A nanobody against a fungal ShKT domain-containing protein

The starting design was a nanobody with no well-defined modelled position on its target, a ShKT domain-containing protein from Dothideomycetes. Nothing was measured in a laboratory: every structure was predicted, and every effect was judged from the computed interface.

Target sequence: MCFFECYKFSCRDWKWGNFKQHCNREYRIGETCGMKMIFCTIDLPDKCAFCEKIEKKLRRREKAMSDRARWLQEPHRFKASIEKAAEDIMTLEREIASIQAEKDRRYQNVGNTKRSG

Starting nanobody: QVQLVESGGGLVQAGGSLTLSCVASGRTSSIIATGWFRQAPGKEREFVAAINLFFGSTNYADSVKGRFTISRDDAKNTVYLQMNSLKPEETAVYYCAAMRGLYPYIDEEYYKYWGQGTQVTVSS

Folding the sequences together gives this model.
């Protein structure tokens, strides 16, 4: 059994941090040596990298949606801009979904400390 | 700027149903999630339900799971809370709130915009 720091992000996602302490007492080598235990929890002020990337793209999407809505008041004048904004929105939505899927895969392996059998 | 207006509150008998509405206006595309909170007399405000407006995911307080349903109509910029099998202890002022970041839905400190609230009274 080995004790590690646990970093908690403000979005409540988390990751393992630095190794802190060996355990050579109640646990036999080979039965529990692969387990990680929390030595301490360190709160980080920022969101995890995935949440930050998603938020930046959501803000870009918000701007594109706002611009498109404004241009739709005069669609004849802004046809090309409207089409470009629609394409940008679709691209951002796909990128956001991809980042979210990657985040889910990574935290699925960490969040419940489940072991492969 | 975002303004939120709740409606649909009122008096209902125990076991009855009620639908609350939260209409958003202003820069509504800035909202990432909308949540419902409630405050009973003499108690602290508590989380009820939330919906992520991009991913569509929902979250519910344990006390309301299976009885309450949160949903949305993006064309009307409206989020609904369907409340079924209401209990007298659910008498409270219900608030809708909106969040612009990806934060835990139960933490009211991360909701930037709040409505004025709508009274729900459940009689026995």
């Amino acid at each position: 059994m080995c004790f590690f720091e646990c970093y908690k992000f403000s979005c409540r996602d988390w990751k393992w941090g630095n190794f802190k302490q060996h355990c050579n007492r109640e646990y036999r080598i080979g039965e529990t040596c692969g387990m990680k235990m929390i030595f301490c929890t360190i709160d980080l002020p920022d969101k995890c990298a995935f949440c930050e990337k998603i938020e930046k793209k959501l803000r870009r999407r918000e701007k594109a949606m706002s611009d498109r809505a404004r241009w739709l008041q005069e669609p004849h004048r802004f046809k090309a801009s409207i089409e470009k904004a629609a394409e940008d929105i679709m691209t951002l939505e796909r990128e956001i979904a991809s980042i979210q899927a990657e985040k889910d895969r990574r935290y699925q392996n960490v969040g419940n400390t489940k072991r492969s059998g | 700027q975002v303004q939120l207006v709740e409606s649909g509150g009122g008096l209902v008998q125990a076991g009855g149903s009620l639908t609350l509405s939260c209409v958003a206006s202003g820069r509504t595309s800035s909202i990432i999630a909308t949540g419902w909170f409630r405050q009973a007399p003499g108690k602290e405000r508590e989380f009820v339900a939330a919906i992520n407006l991009f991913f569509g995911s929902t979250n519910y307080a344990d006390s309301v799971k299976g009885r309450f349903t949160i949903s949305r109509d993006d064309a009307k910029n409206t989020v609904y809370l369907q409340m079924n099998s209401l209990k007298p202890e659910e008498t409270a002022v219900y608030y809708c709130a909106a969040m612009r970041g990806l934060y835990p839905y139960i933490d009211e400190e991360y909701y930037k915009y709040w409505g004025q609230g709508t009274q729900v009274t459940v009689s026995s």

Numbering runs sequentially along each chain, not by an antibody scheme. Residues belong to the nanobody unless marked as the target's.

The first mutant combined G101->F and P104->S in CDR3, where neither residue had assignable contacts. It ranked lower than the start, which remained the working design. Exchanging glycine and proline can reshape a loop, but no reliable placement emerged to explain the result.

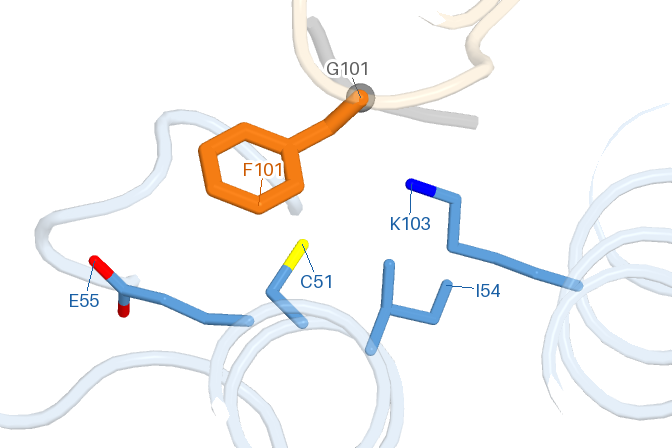
G101->F near target C51, I54, E55 and K103, with the old binder laid onto the new pose (old side chain gray, new one orange, target residues blue). The close-ups each come from a single predicted structure, whose polar contacts are dashed; the description keeps to bonds found in a majority of the models.

S29->D in CDR1 and Y103->T in CDR3 also replaced residues with unknown partners. The result was a predicted loss. The nanobody stayed unsettled, so neither the added charge nor the missing ring could be blamed.

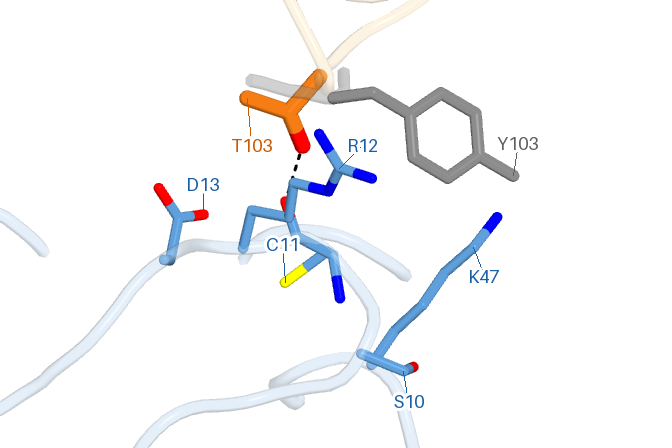
Y103->T beside target S10, C11, R12, D13 and K47.

A33->I enlarged a CDR1 side chain while Y103->F removed a hydroxyl, again with no established contacts. This mutant ranked lower, and its position was too uncertain to suggest why.

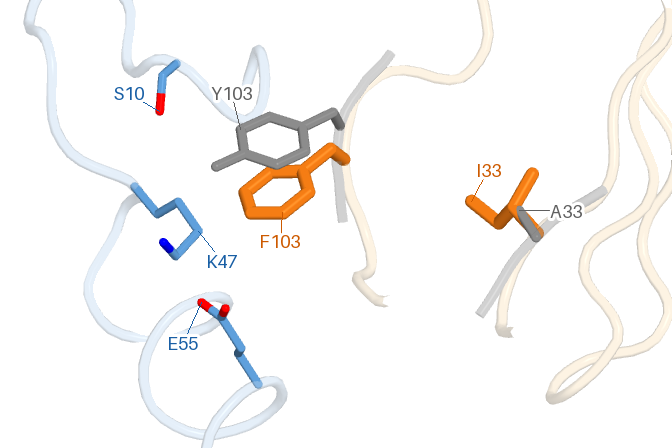
Y103->F and A33->I with target S10, K47 and E55.

S29->H came with F54->V in CDR2, still on the unplaced starting design. The pair was predicted to be advantageous and became the working design. The nanobody now settled against the target's helices: H29 lay on target M65 and hydrogen-bonded to target S66, while V54 met target E93. The new histidine contacts, an easier fit for the smaller valine, or both may have helped.

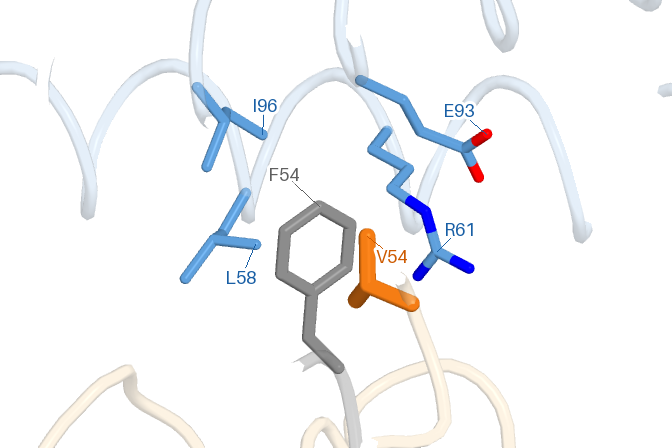
F54->V among target L58, R61, E93 and I96.

I106->D and K112->D replaced two CDR3 residues that made no lasting contact with the target. They brought a predicted gain and were carried forward. Neither aspartate found a steady partner, so contacts did not explain the gain, although a more negative loop might suit this lysine- and arginine-rich target.

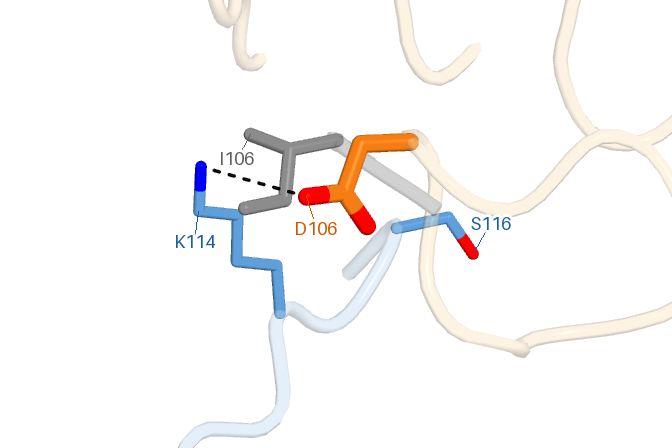
I106->D near target K114 and S116.

H29->S and I32->V altered CDR1 residues resting on target M65 and L58, respectively. The mutant was predicted to be tolerated but was not adopted. S29 lay against target E62, and V32 still reached target L58. Histidine thus seemed dispensable, hinting that V54 had mattered in the earlier gain.

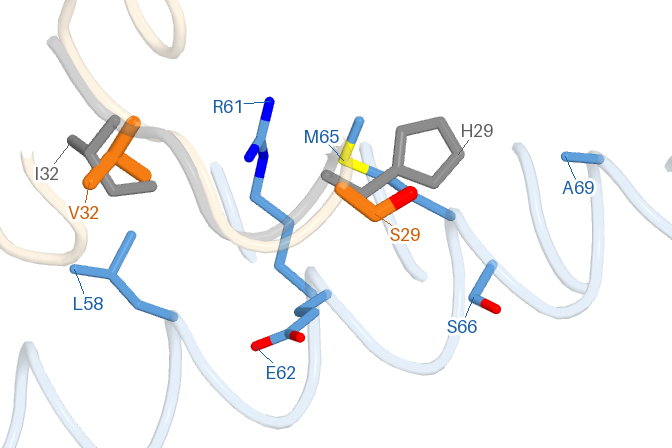
H29->S and I32->V with target L58, E62, M65 and S66.

L53->A in CDR2 and G101->A changed residues that only grazed target R61 and L58, respectively. The predicted loss was large, and the nanobody no longer had a dependable position. Such light contacts explained little; the leucine may have supported its own loop, or the glycine allowed a close fit that alanine could not.

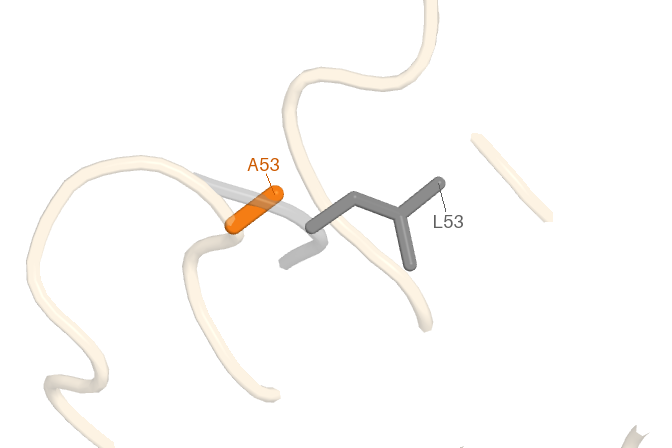
L53->A, with no target residue near enough to draw.

H29->T was paired with F55->H in CDR2, where the histidine had touched target M65 and the phenylalanine had covered target I96 and A97. This was predicted to be severely damaging, and the placement became uncertain. Since position 29 had accepted serine, a polar ring on the hydrophobic patch was the likelier cause, though threonine could not be cleared.

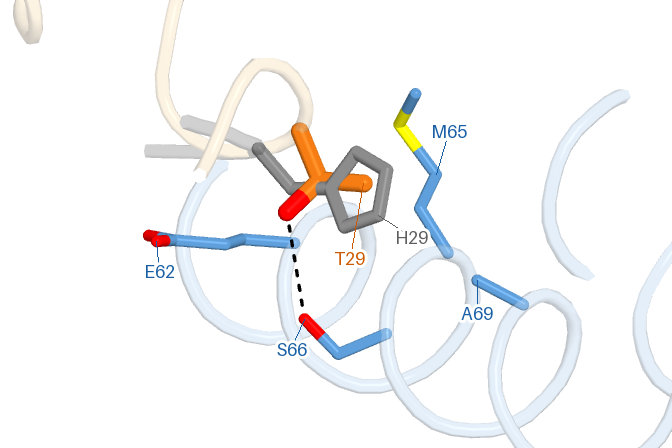
H29->T facing target E62, M65, S66 and A69.

R27->P in CDR1 and D107->S in CDR3 replaced residues salt-bridged to target E62 and R12, respectively. The mutant ranked about level and was set aside. P27 had no regular partner, but S107 hydrogen-bonded to target R12. Neither salt bridge appeared essential, perhaps because exposed charges are nearly as well satisfied by water.

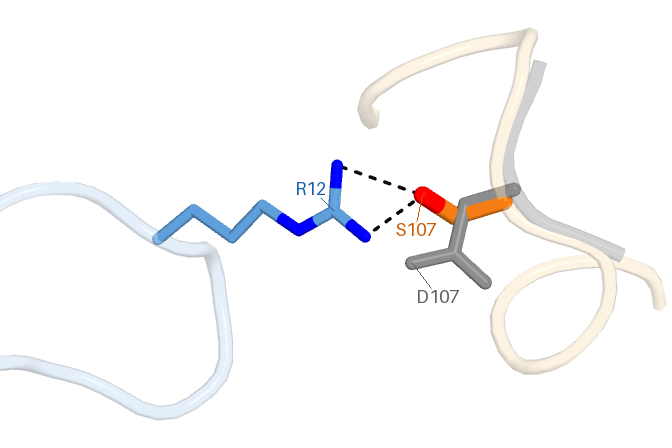
D107->S beside target R12.

F55->Y added a hydroxyl to the ring on target I96 and A97, and P104->N replaced a proline brushing target C11 and R115. The pair was predicted to be tolerated, leaving the working design unchanged. Y55 kept both partners and added target Q100, while N104 skimmed only target R115. Nearby, the L53 backbone hydrogen-bonded to target R61, V54 reached target I96, and S30 left target E62. Keeping a six-membered aromatic ring probably preserved the fit.

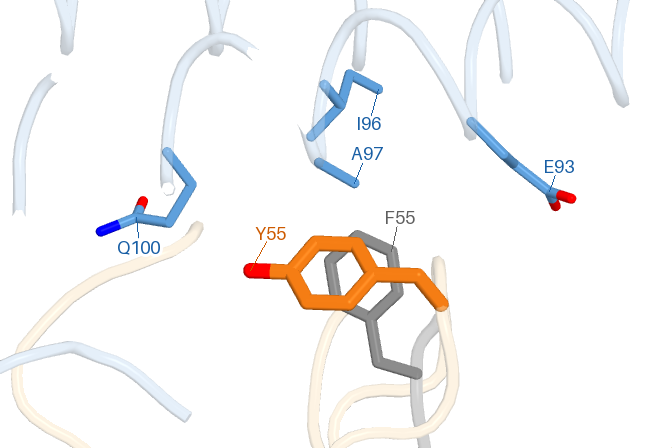
F55->Y against target E93, I96, A97 and Q100.

L102->S removed a CDR3 leucine lying on target I54, and D106->R reversed a charge with no steady partner. The mutant ranked far lower and lost its defined position. Reduced hydrophobicity and repulsion from the basic target were both plausible causes.

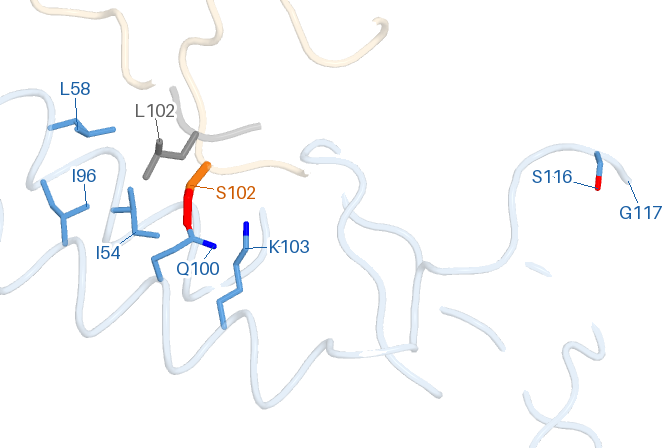
L102->S with target I54, L58, I96, Q100 and K103.

L102->S was next combined with P104->D, altering the leucine on target I54 and the proline at the edge of target C11 and R115. A large predicted loss followed, with no trustworthy placement. The shared serine suggested a need for a hydrophobic residue at 102, although it was never tested alone.

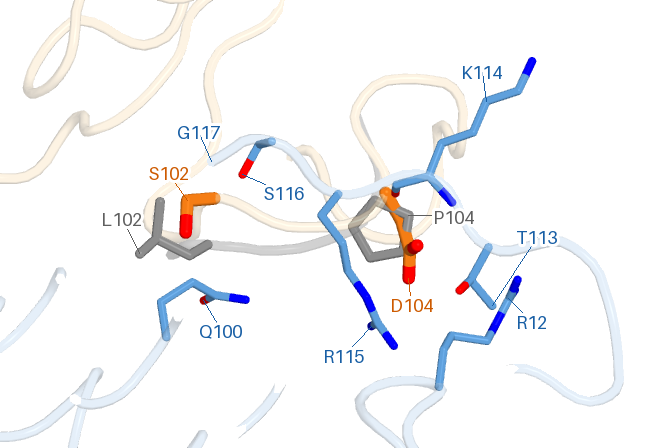
L102->S and P104->D laid onto the earlier design's pose, near target R12, Q100 and T113 to G117.

H29->N changed the residue on target M65, while G101->F put a ring where glycine had lightly met target L58. The pair was predicted to be strongly damaging, and no contacts could be assigned. Every mutant lacking G101 had ranked lower, consistent with a need for its small size or backbone freedom, though each carried a second replacement.

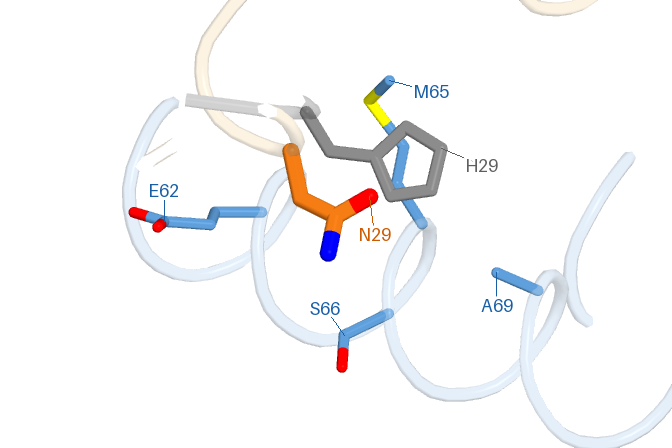
H29->N facing target E62, M65, S66 and A69.

F55->S and Y103->I removed two rings, the first lying on target I96 and A97, the second touching target C11 and hydrogen-bonding to target E55. The mutant ranked much lower and had no settled position. Lost packing at either site could have been responsible.

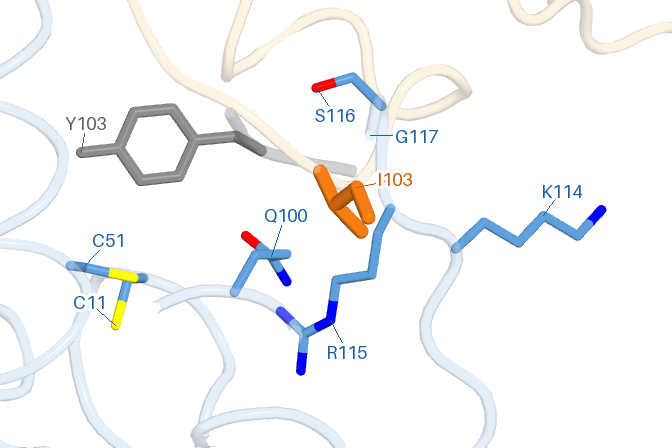
Y103->I laid onto the earlier design's pose, near target C11, C51, Q100 and R115.

S57->D changed a CDR2 residue without a consistent partner, and Y103->G deleted the side chain that met target C11 and E55. The predicted loss was large, and the placement was unreliable. Glycine probably left a gap and loosened the loop, although the added charge may have contributed.

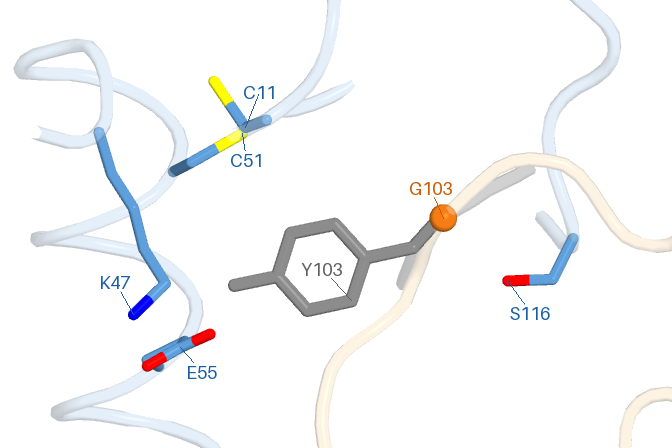
Y103->G laid onto the earlier design's pose, near target C11, K47, C51 and E55.

I32->V shortened the residue on target L58, and Y110->F altered a CDR3 tyrosine that lay on target R12 and hydrogen-bonded to both it and the target's S10 backbone. This mutant was predicted to be advantageous and became the working design. V32 stayed on target L58, F110 rested against target C11 and R12 without those hydrogen bonds, and L102 lost its contact with target I54. Since V32 had earlier appeared in a neutral pair, the ring's new packing was the likelier source of the gain. Any need for L102 apparently went beyond touching target I54.

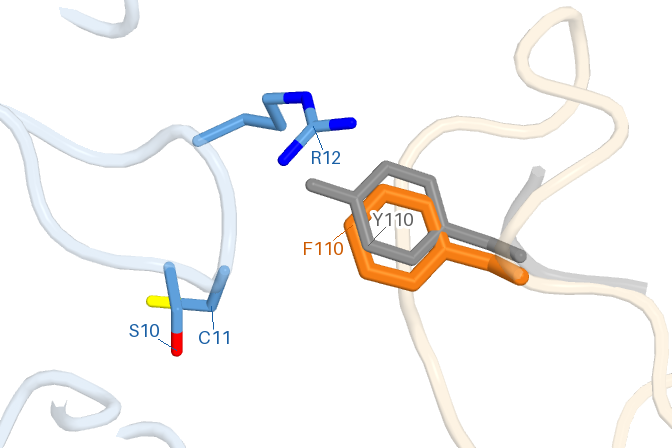
Y110->F beside target S10, C11 and R12.

R100->K changed a CDR3 arginine close to the like charge of target R59. With it, Y103->L replaced a ring now set among target C11, K47, C51 and E55 and hydrogen-bonded to the last. The mutant ranked about the same and was not kept. K100 grazed target L58, L103 retained target C11 and K47, and L102 gained contact with target I54 and L58. The hydrogen bond seemed expendable, though reduced repulsion or the extra packing may have offset its loss.

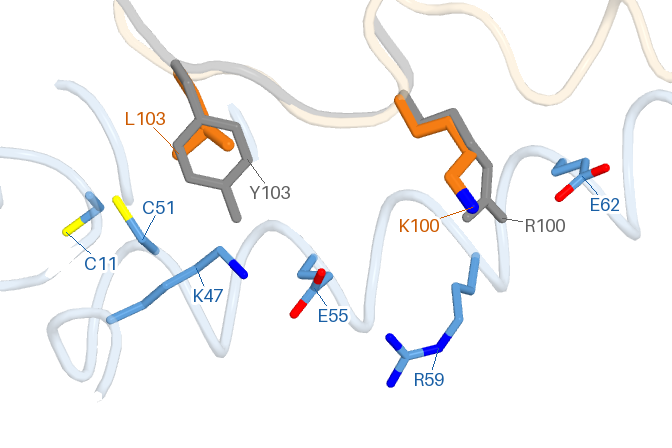
Y103->L and R100->K with target C11, K47, C51, E55, R59 and E62.

The best design overall carried S29->H, I32->V, F54->V, I106->D, Y110->F and K112->D. It ranked far higher than the start, and its interface was predicted with moderate confidence.

Final nanobody: QVQLVESGGGLVQAGGSLTLSCVASGRTHSIVATGWFRQAPGKEREFVAAINLVFGSTNYADSVKGRFTISRDDAKNTVYLQMNSLKPEETAVYYCAAMRGLYPYDDEEFYDYWGQGTQVTVSS

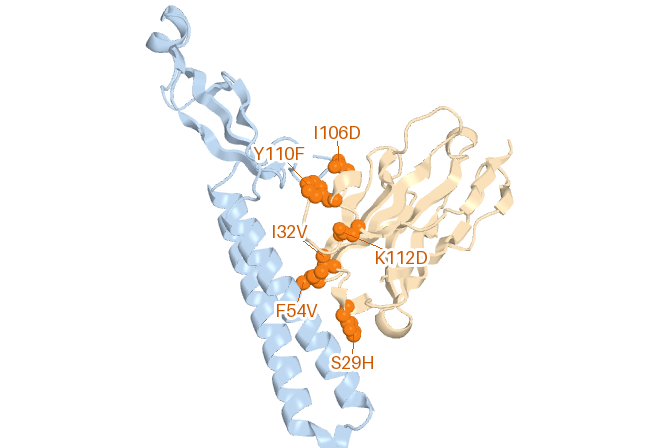
The final complex, with the target pale blue, the nanobody pale orange and side chains that differ from the start as orange spheres.

On the target's helices, the predictions favored compact hydrophobic residues and one aromatic ring: valine or isoleucine at 32 on target L58, valine at 54 against target R61 and E93, and phenylalanine or tyrosine at 55 over target I96 and A97. Position 29 accepted histidine or serine. In CDR3 they favored G101 and L102, tyrosine or possibly leucine at 103 beside target C11 and K47, and F110 against target C11 and R12. Acidic residues suited the neighboring arginines, with D106 finally pairing with target R115, and D107 and E109 with target R12, although serine could serve at 107.

With the caution that every replacement came in a pair, the predictions argued against histidine or serine at 55, any enlargement of G101, trimming L53 or L102, glycine or a beta-branched residue at 103, and a positive charge at 106.